Fitting a minibinder to a CarD family regulator

How does a small protein grip a surface where hydrophobic side chains lie scattered among lysines, arginines and glutamines? Covering the greasy parts is usually favorable, but any polar group buried along the way gives up water and needs a new partner. That is the problem at this site, a spread of strands, loops and helices on a CarD family transcriptional regulator from Neglectibacter timonensis.

The target sequence, possibly a single domain of the protein, is: MFQLGEHVMHPQQGVCKITDRITMDAREYYVLSPLSDHKLKLYIPILSSKKIGVRVLASEAELRSLYQEAEQADTPWIADRNARFRLYDESVQNGDLLEILKLSKMLHARRKEKLLTGRDKSFLDCVSRCTLSEFNFVCSGIS

The starting design is a 65-residue minibinder: QRKRIRVRVELYKPDKDGVFVLIIRHFYDYDGDGDFKPFAGDIFESKDLKEIIKLAKSYLKFYNN

Structure prediction before any mutation:
């Protein structure tokens, strides 16, 4: 369970601050404020937050280790569109940062050949923004 | 068929204070037979219609494309 004032990672919005915990229609929500847009209020049902992919931030040591591991990993192209898209969904749902970084590496390599589908580009653009948000917040102290 | 996440976006007319509400409902086809069941949802509030529409489009592009 996350606490008020804690920063968490949202898979679409990047780093968010938990500003409140409320009840609406007998269901409890976290209220999140994305660092990228403090005018936006996001209400996440507490019980489903992990299913959406909301997670604790990685530590600086964890981030640096995971980036290094992804850099060393072999990330061959996965030609089967359905297999790729399933991995995108699973990596986000599970909050699996290492898998997200590996998929991002695979997609960056393929992008140079201009062979990405719209779904591939959408995933890459979103996760690149969110992982950058996390790295900057945790490792550079930028909020 | 395919075990993928799909989303349905619901954008509501603004309340008396000019606040738009966008609900993103997440669905998953657990059995691969095209029977998508709800499992989660995000609720967004903003007075900025342009940004809320942009947000809705980004969710559709990310999941349903």
């Amino acid at each position: 369970m996350f606490q008020l004032g804690e920063h968490v990672m949202h898979p679409q919005q990047g780093v968010c601050k938990i500003t409140d915990r409320i009840t609406m229609d007998a269901r409890e929500y976290y209220v999140l404020s994305p660092l990228s847009d403090h005018k936006l209020k996001l209400y996440i049902p507490i019980l489903s937050s992990k299913k959406i992919g909301v997670r604790v931030l990685a530590s600086e040591a964890e981030l640096r280790s995971l980036y290094q591991e992804a850099e060393q990993a072999d990330t061959p192209w996965i030609a089967d569109r359905n297999a790729r898209f399933r991995l995108y969904d699973e990596s986000v749902q599970n909050g699996d940062l290492l898998e997200i970084l590996k998929l991002s590496k695979m997609l960056h390599a393929r992008r140079k050949e201009k062979l990405l589908t719209g779904r591939d580009k959408s995933f890459l653009d979103c996760v690149s923004r969110c992982t950058l948000s996390e790295f900057n917040f945790v490792c550079s102290g930028i909020s | 068929q395919r075990k993928r996440i799909r989303v349905r976006v619901e954008l509501y007319k603004p309340d008396k204070d000019g606040v738009f509400v966008l609900i993103i409902r997440h669905f998953y086809d657990y059995d691969g037979d095209g029977d998508f069941k709800p499992f989660a949802g995000d609720i967004f509030e903003s007075k900025d219609l342009k940004e809320i529409i942009k947000l809705a489009k980004s969710y559709l592009k990310f999941y349903n494309n």

All structures and binding effects here are predicted by a model, so experiments might tell a different story.

The binder's third strand pairs with the target's backbone at K41 and Y43. Its helix lies against target L40, Q12 and a patch around F123, while its N-terminal end reaches target N82, F85 and D89. Each mutant is made from the parent sequence, meaning the best design so far, and every changed position belongs to the binder.

The first mutant has R to Q at position 2, R to E at position 4 and L to A at position 55. R2 hydrogen-bonds to target N82, R4 rests on target F85 near the similarly charged R119, and L55 touches target L40. The mutant underperforms in silico, with no reliable binding arrangement. Any benefit from reversing the charge near R119 may be outweighed by lost contacts, but the changes cannot be separated.

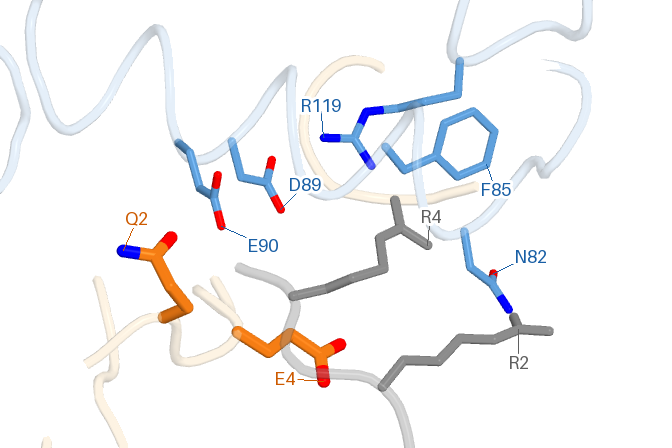
R to Q at position 2 and R to E at position 4 near target N82, F85 and R119, with old side chains gray, new ones orange and target residues blue. In every panel, a dashed line is a polar contact in that particular model; the discussion ignores those that don't recur across predictions.

Next come R to L at position 2, R to F at position 4 and Y to P at position 63. The arginines meet target N82 and F85, while Y63 grazes target Q12, D89, V92 and R119. This combination underperforms in silico, and its placement is uncertain. Proline, lacking a backbone NH, may disturb the binder's helix, though either arginine could also be missed.

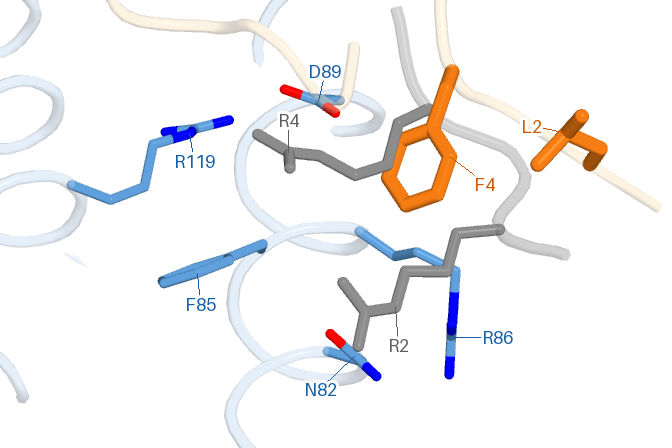
R to L at position 2 and R to F at position 4, beside target N82, F85 and R86.

Another mutant pairs I to F at position 43 with L to F at position 55. I43, in the paired strand, lies against target Y29 and Y43, and L55 meets target L40 from the helix. In silico, the pair underperforms. No convincing complex emerges, perhaps because one or both rings fit poorly where aliphatic side chains sat.

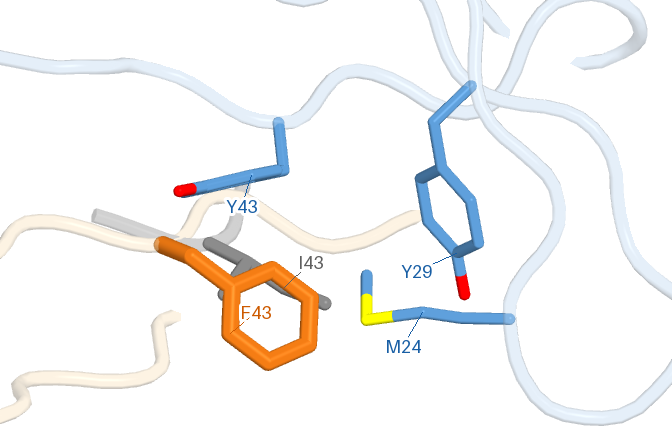
I to F at position 43, with target M24, Y29 and Y43.

F to S at position 62 is tried alone. The phenylalanine nestles among target Q12, V92, F123 and C126, and its backbone hydrogen-bonds to target R119. Serine underperforms in silico, leaving the binder without a dependable placement. A small hydroxyl side chain probably cannot cover this largely hydrophobic patch as the ring does.

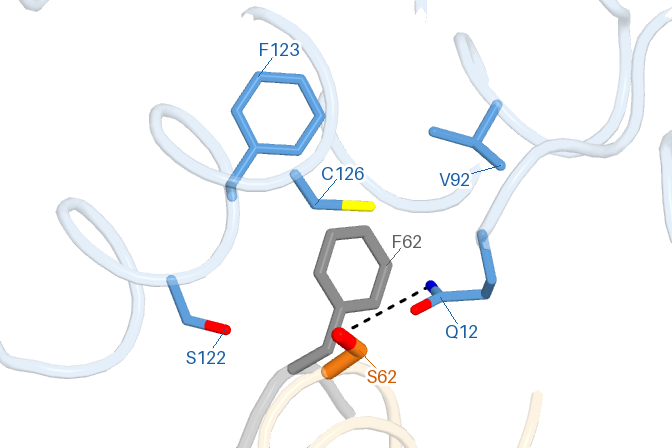
F to S at position 62, among target Q12, V92, F123 and C126.

L to M at position 55 alters the helix residue touching target L40. Although the change is conservative, the mutant underperforms in silico and has no trustworthy bound structure. Methionine is longer, unbranched and more flexible, so shape may matter here as well as hydrophobicity.

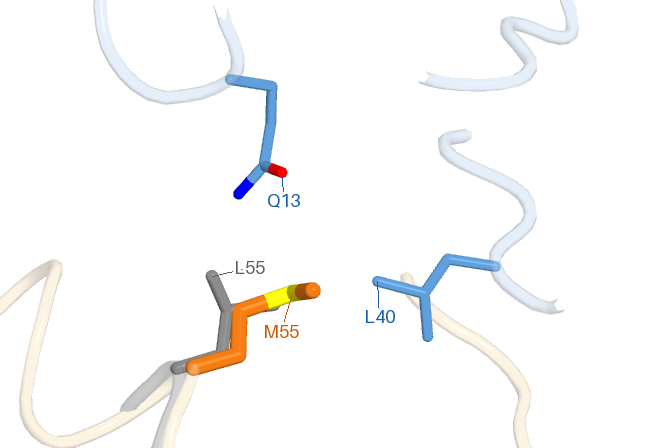
L to M at position 55, next to target Q13 and L40.

H to S at position 26, F to M at position 39 and L to R at position 55 arrive together. H26 brushes target I52, F39 leans on target K51, and L55 contacts target L40. The result underperforms in silico, with its interface unresolved. Placing a charge against L40 is a plausible cause, as is removing the ring from K51.

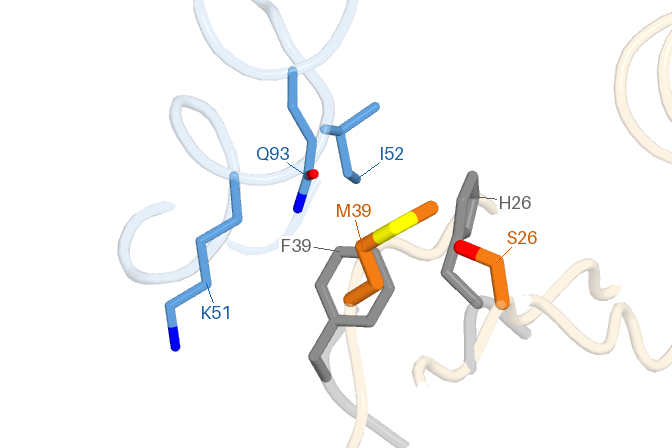
F to M at position 39 and H to S at position 26, overlaid on the parent's pose near target K51 and I52.

F to S at position 44 changes a strand residue that sits against target Q13, L40 and L42. This mutant underperforms in silico and cannot be placed with confidence. The ring likely supplies hydrophobic cover for the target's leucines beside the paired strands, which serine cannot offer.

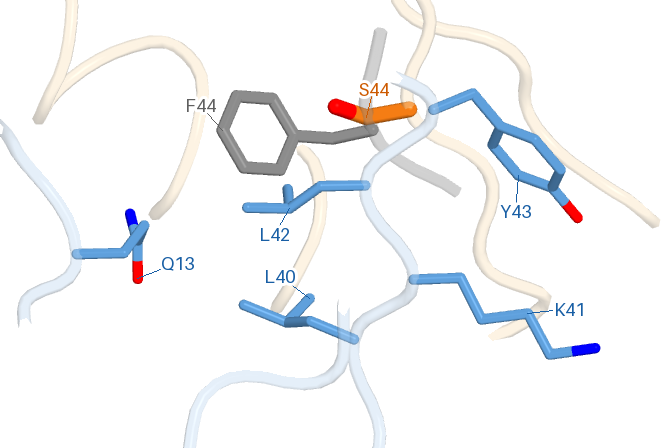
F to S at position 44, with target Q13, L40 and L42.

The next mutant carries I to W at position 43 and F to Y at position 62. I43 contacts target Y29 and Y43, and F62 occupies the patch around target V92 and F123. Together the changes underperform in silico, giving no clear binding geometry. Tryptophan may be too bulky, or the tyrosine hydroxyl may be costly to bury.

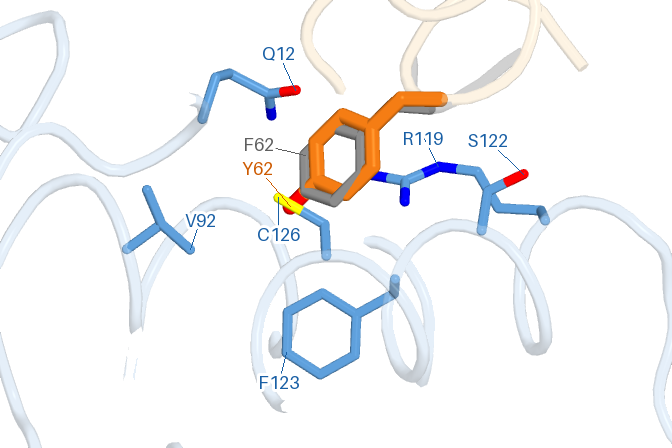
F to Y at position 62, surrounded by target Q12, V92, F123 and C126.

D to T at position 42 replaces a strand aspartate that hydrogen-bonds to target H10 and lies against target L42 and I44. Threonine outperforms it in silico and joins the parent sequence. Of those contacts T42 keeps only I44, so its contacts alone do not explain the gain. It may help to remove a charge from hydrophobic surroundings, and threonine's beta-branched shape generally suits strands.

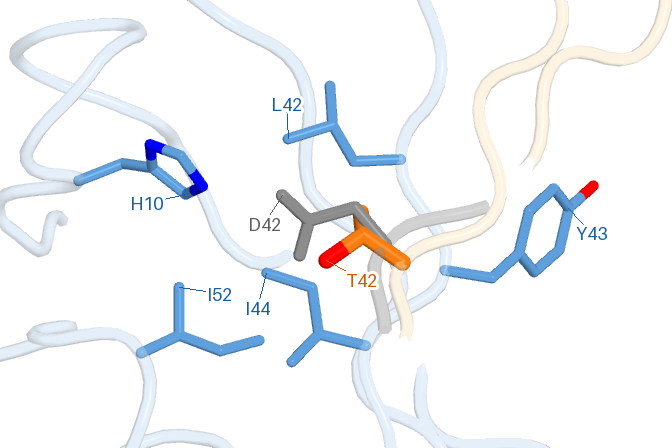
D to T at position 42, beside target H10, L42 and I44.

On this new background comes Y to L at position 59, where the tyrosine both touches and hydrogen-bonds to target Q12. The mutant underperforms in silico by a wide margin, and no reliable complex is predicted. Leucine has neither a ring nor a hydroxyl, and Q12 probably favors one or both.

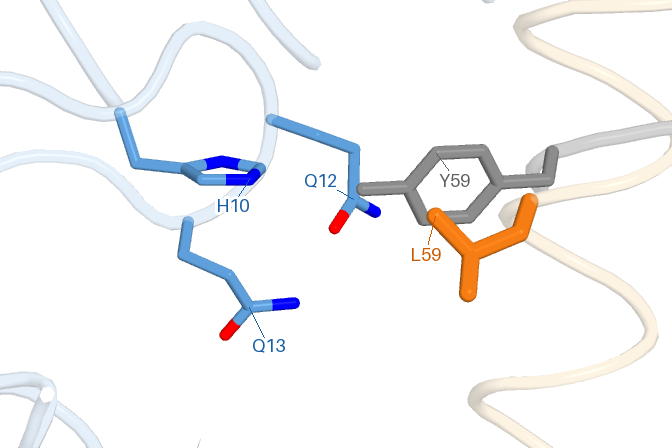
Y to L at position 59, near target H10, Q12 and Q13.

R to W at position 4 swaps the arginine that lies on target F85, close to the positive charge of target R119. Tryptophan underperforms in silico. It keeps the F85 contact, adds one with target N82 and removes the like-charge pairing, so the contacts offer no clear explanation. A more attractive-looking contact need not make a better design.

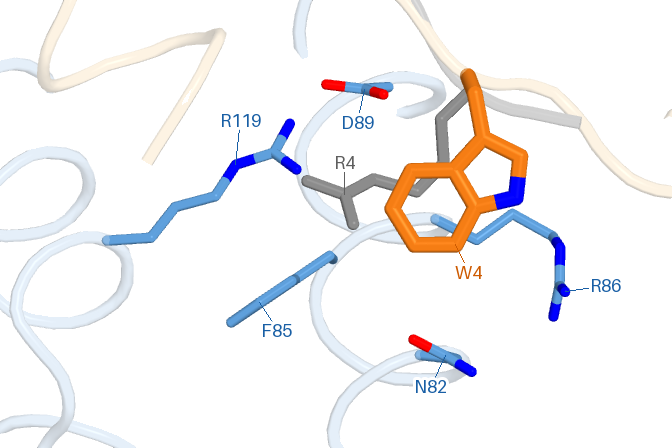
R to W at position 4, with target N82, F85 and R119.

G to Y at position 41 is combined with Y to H at position 59 and Y to M at position 63. G41 skims target Y43, P45 and I52, and both binder tyrosines hydrogen-bond to target Q12 in the parent sequence. In silico this mutant underperforms badly, with no settled placement. Crowding at the loop glycine or disrupted bonding to Q12 could be responsible.

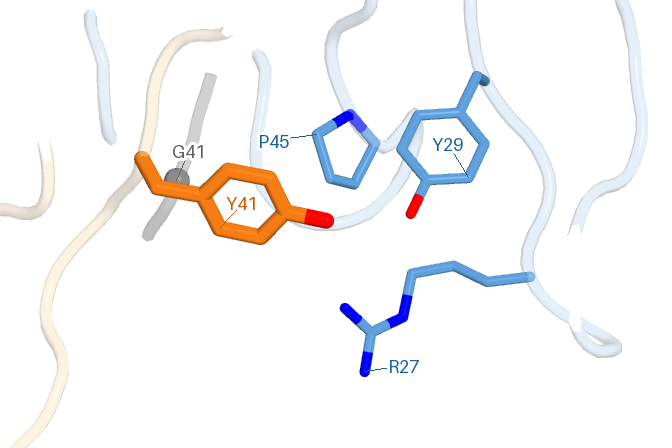
G to Y at position 41, overlaid on the parent's pose by target R27, Y29 and P45.

L to M at position 55 returns, now alongside T42, with the leucine still contacting target L40. It heavily underperforms the parent sequence in silico. Again the binder cannot be reliably positioned, which supports the idea that methionine's shape suits this spot poorly.

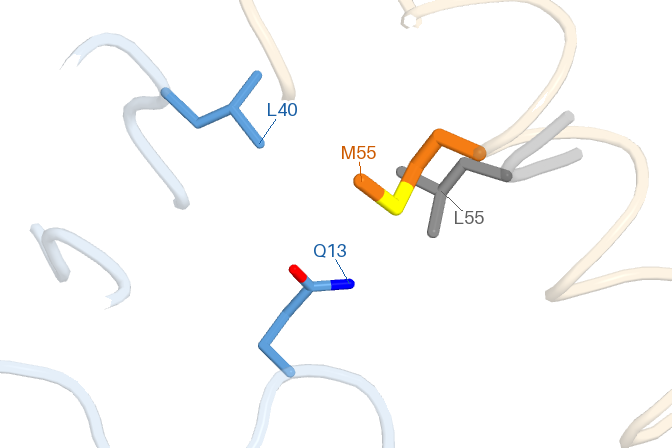
L to M at position 55, shown with target Q13 and L40.

R to H at position 4 accompanies L to W at position 55, changing the residues that meet target F85 and L40, respectively. The mutant greatly underperforms in silico and yields no credible interface. An oversized side chain at 55 would fit the earlier results, though histidine may share the blame.

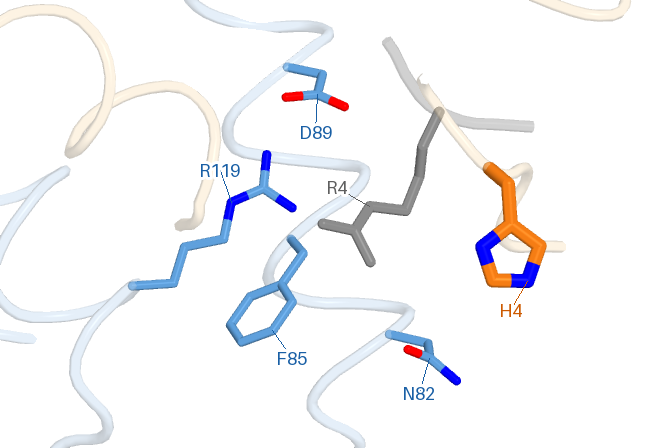
R to H at position 4, overlaid on the parent's pose near target F85, D89 and R119.

Y to E at position 63 exchanges a helix tyrosine that hydrogen-bonds to target Q12. Glutamate underperforms sharply in silico, leaving the bound arrangement in doubt. Since this change stands alone, it suggests that the tyrosine's reach, ring or hydroxyl matters, or that a negative charge is unwelcome here.

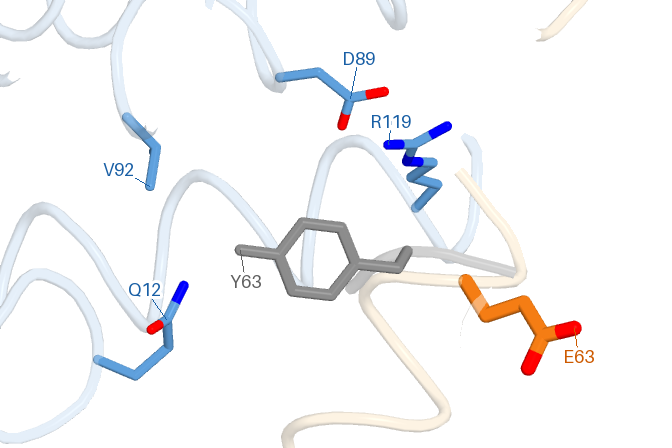
Y to E at position 63, overlaid on the parent's pose by target Q12, D89, V92 and R119.

K to Y at position 3 changes a first-strand lysine that only brushes target R86. The mutant outperforms in silico and becomes the parent sequence. Y3 now rests against R86, while binder A40 loses its contact with target I52. A neutral ring is probably a better neighbor for arginine than another positive charge.

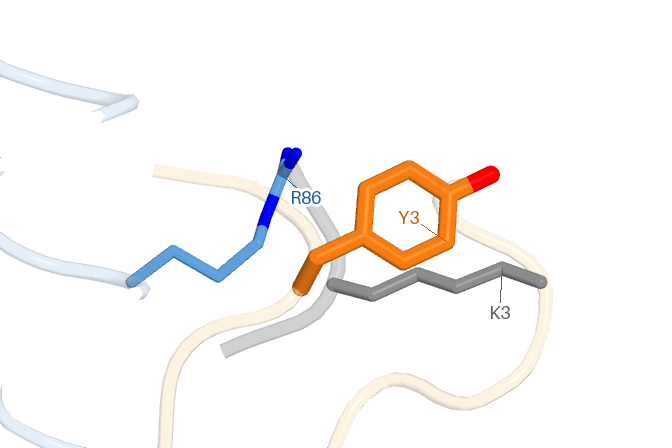
K to Y at position 3, beside target R86.

R to N at position 2, Y to E at position 28 and K to D at position 61 follow. By now R2 only grazes target R86, Y28 has no consistent target partner, and K61 lightly touches target R119 and S122. The set outperforms in silico, and all three changes are kept. E28 forms a salt bridge with target K51, while N2 and D61 remain peripheral. Binder Y3, A40 and N65 gain contacts with target Q93, I52 and R119, respectively, and binder F62 loses a backbone hydrogen bond to target S122. Each change makes the binder more negative near basic target residues, which may explain their joint benefit.

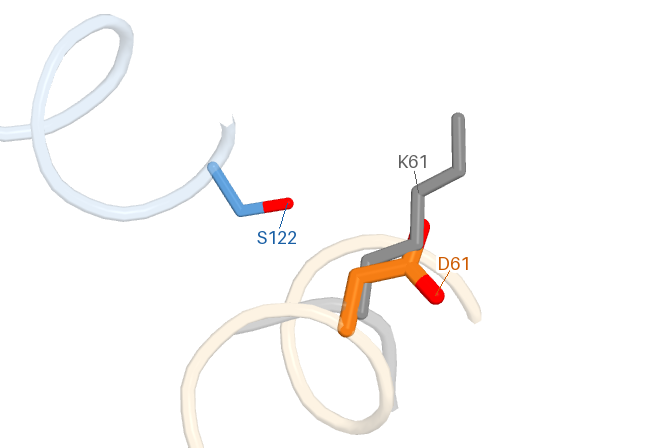
K to D at position 61, near target S122.

F to W at position 39 comes with L to V at position 55. The old residues lean on target K51 and L40, respectively. This pair outperforms the parent sequence in silico and is carried forward. W39 spans target K51 and I52, and V55 still reaches L40. Binder A40 gains contacts with target R27 and P45, and binder R4 with target R119. Lost are the salt bridges from binder E28 to target K51 and binder R4 to target D89, along with Y3's contact with target Q93. Broader packing around the loop may outweigh these losses, but neither change is tested alone.

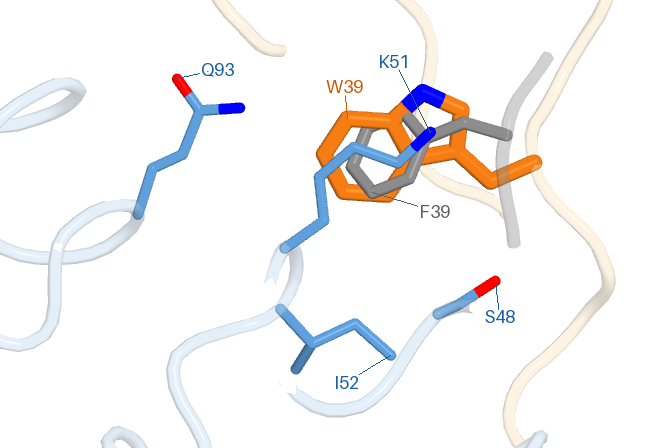
F to W at position 39, with target S48, K51 and I52.

T to S at position 42 is paired with V to L at position 55, where threonine contacts target I44 and valine target L40. The mutant roughly ties in silico, so the parent sequence stays. S42 makes only glancing contacts, while L55 and binder F44 both touch L40. Binder S46 and D48 lose their interactions with target K39. Leucine and valine both appear acceptable at 55, although opposing effects of the two changes could cancel.

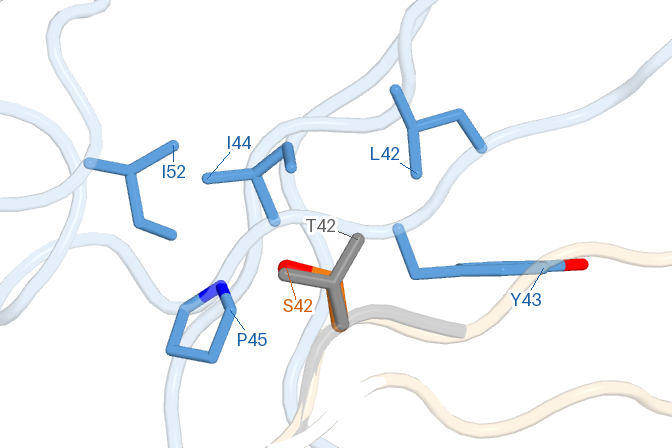
T to S at position 42, near target L42, Y43 and I44.

The best design overall carries N2, Y3, E28, W39, T42, V55 and D61. It far outperforms the starting design in silico, and its interface is predicted with confidence.

Its sequence is: QNYRIRVRVELYKPDKDGVFVLIIRHFEDYDGDGDFKPWAGTIFESKDLKEIIKVAKSYLDFYNN

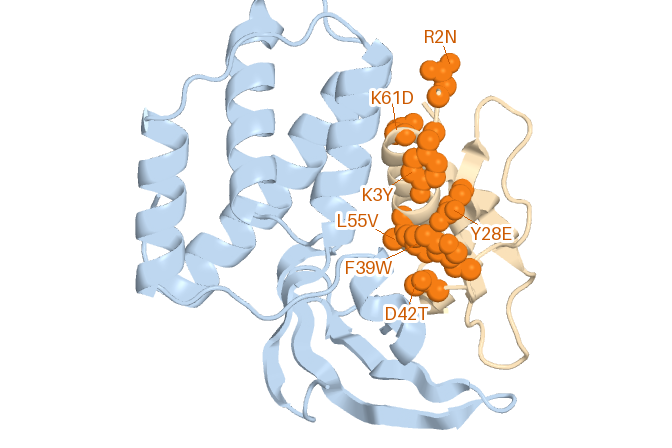
The whole final complex, with the target pale blue, the binder pale orange and side chains that differ from the start as orange spheres.

What does this target want from a binder? The predictions favor a strand that pairs with target K41 and Y43 through binder E45 and I43. Along it, they favor a small neutral residue such as threonine over aspartate at 42, and phenylalanine at 44 against target Q13 and L42. On the helix, they favor leucine or valine at 55 against target L40, phenylalanine at 62 on the patch of target V92, F123 and C126, and tyrosines at 59 and 63 near target Q12.

Around the edges, the predictions favor tyrosine over lysine at 3 and arginine over tryptophan at 4, where the binder meets target F85. Tryptophan at 39, against target K51 and I52, and a more negative charge across 2, 28 and 61 also look useful, though the evidence comes from combined changes.

The clearest things to avoid, as modelled, are serine at 44 or 62, methionine at 55, leucine at 59 and glutamate at 63. Aromatic residues at 43 or 55 are suspect too, with the caveat that they appear only alongside other changes.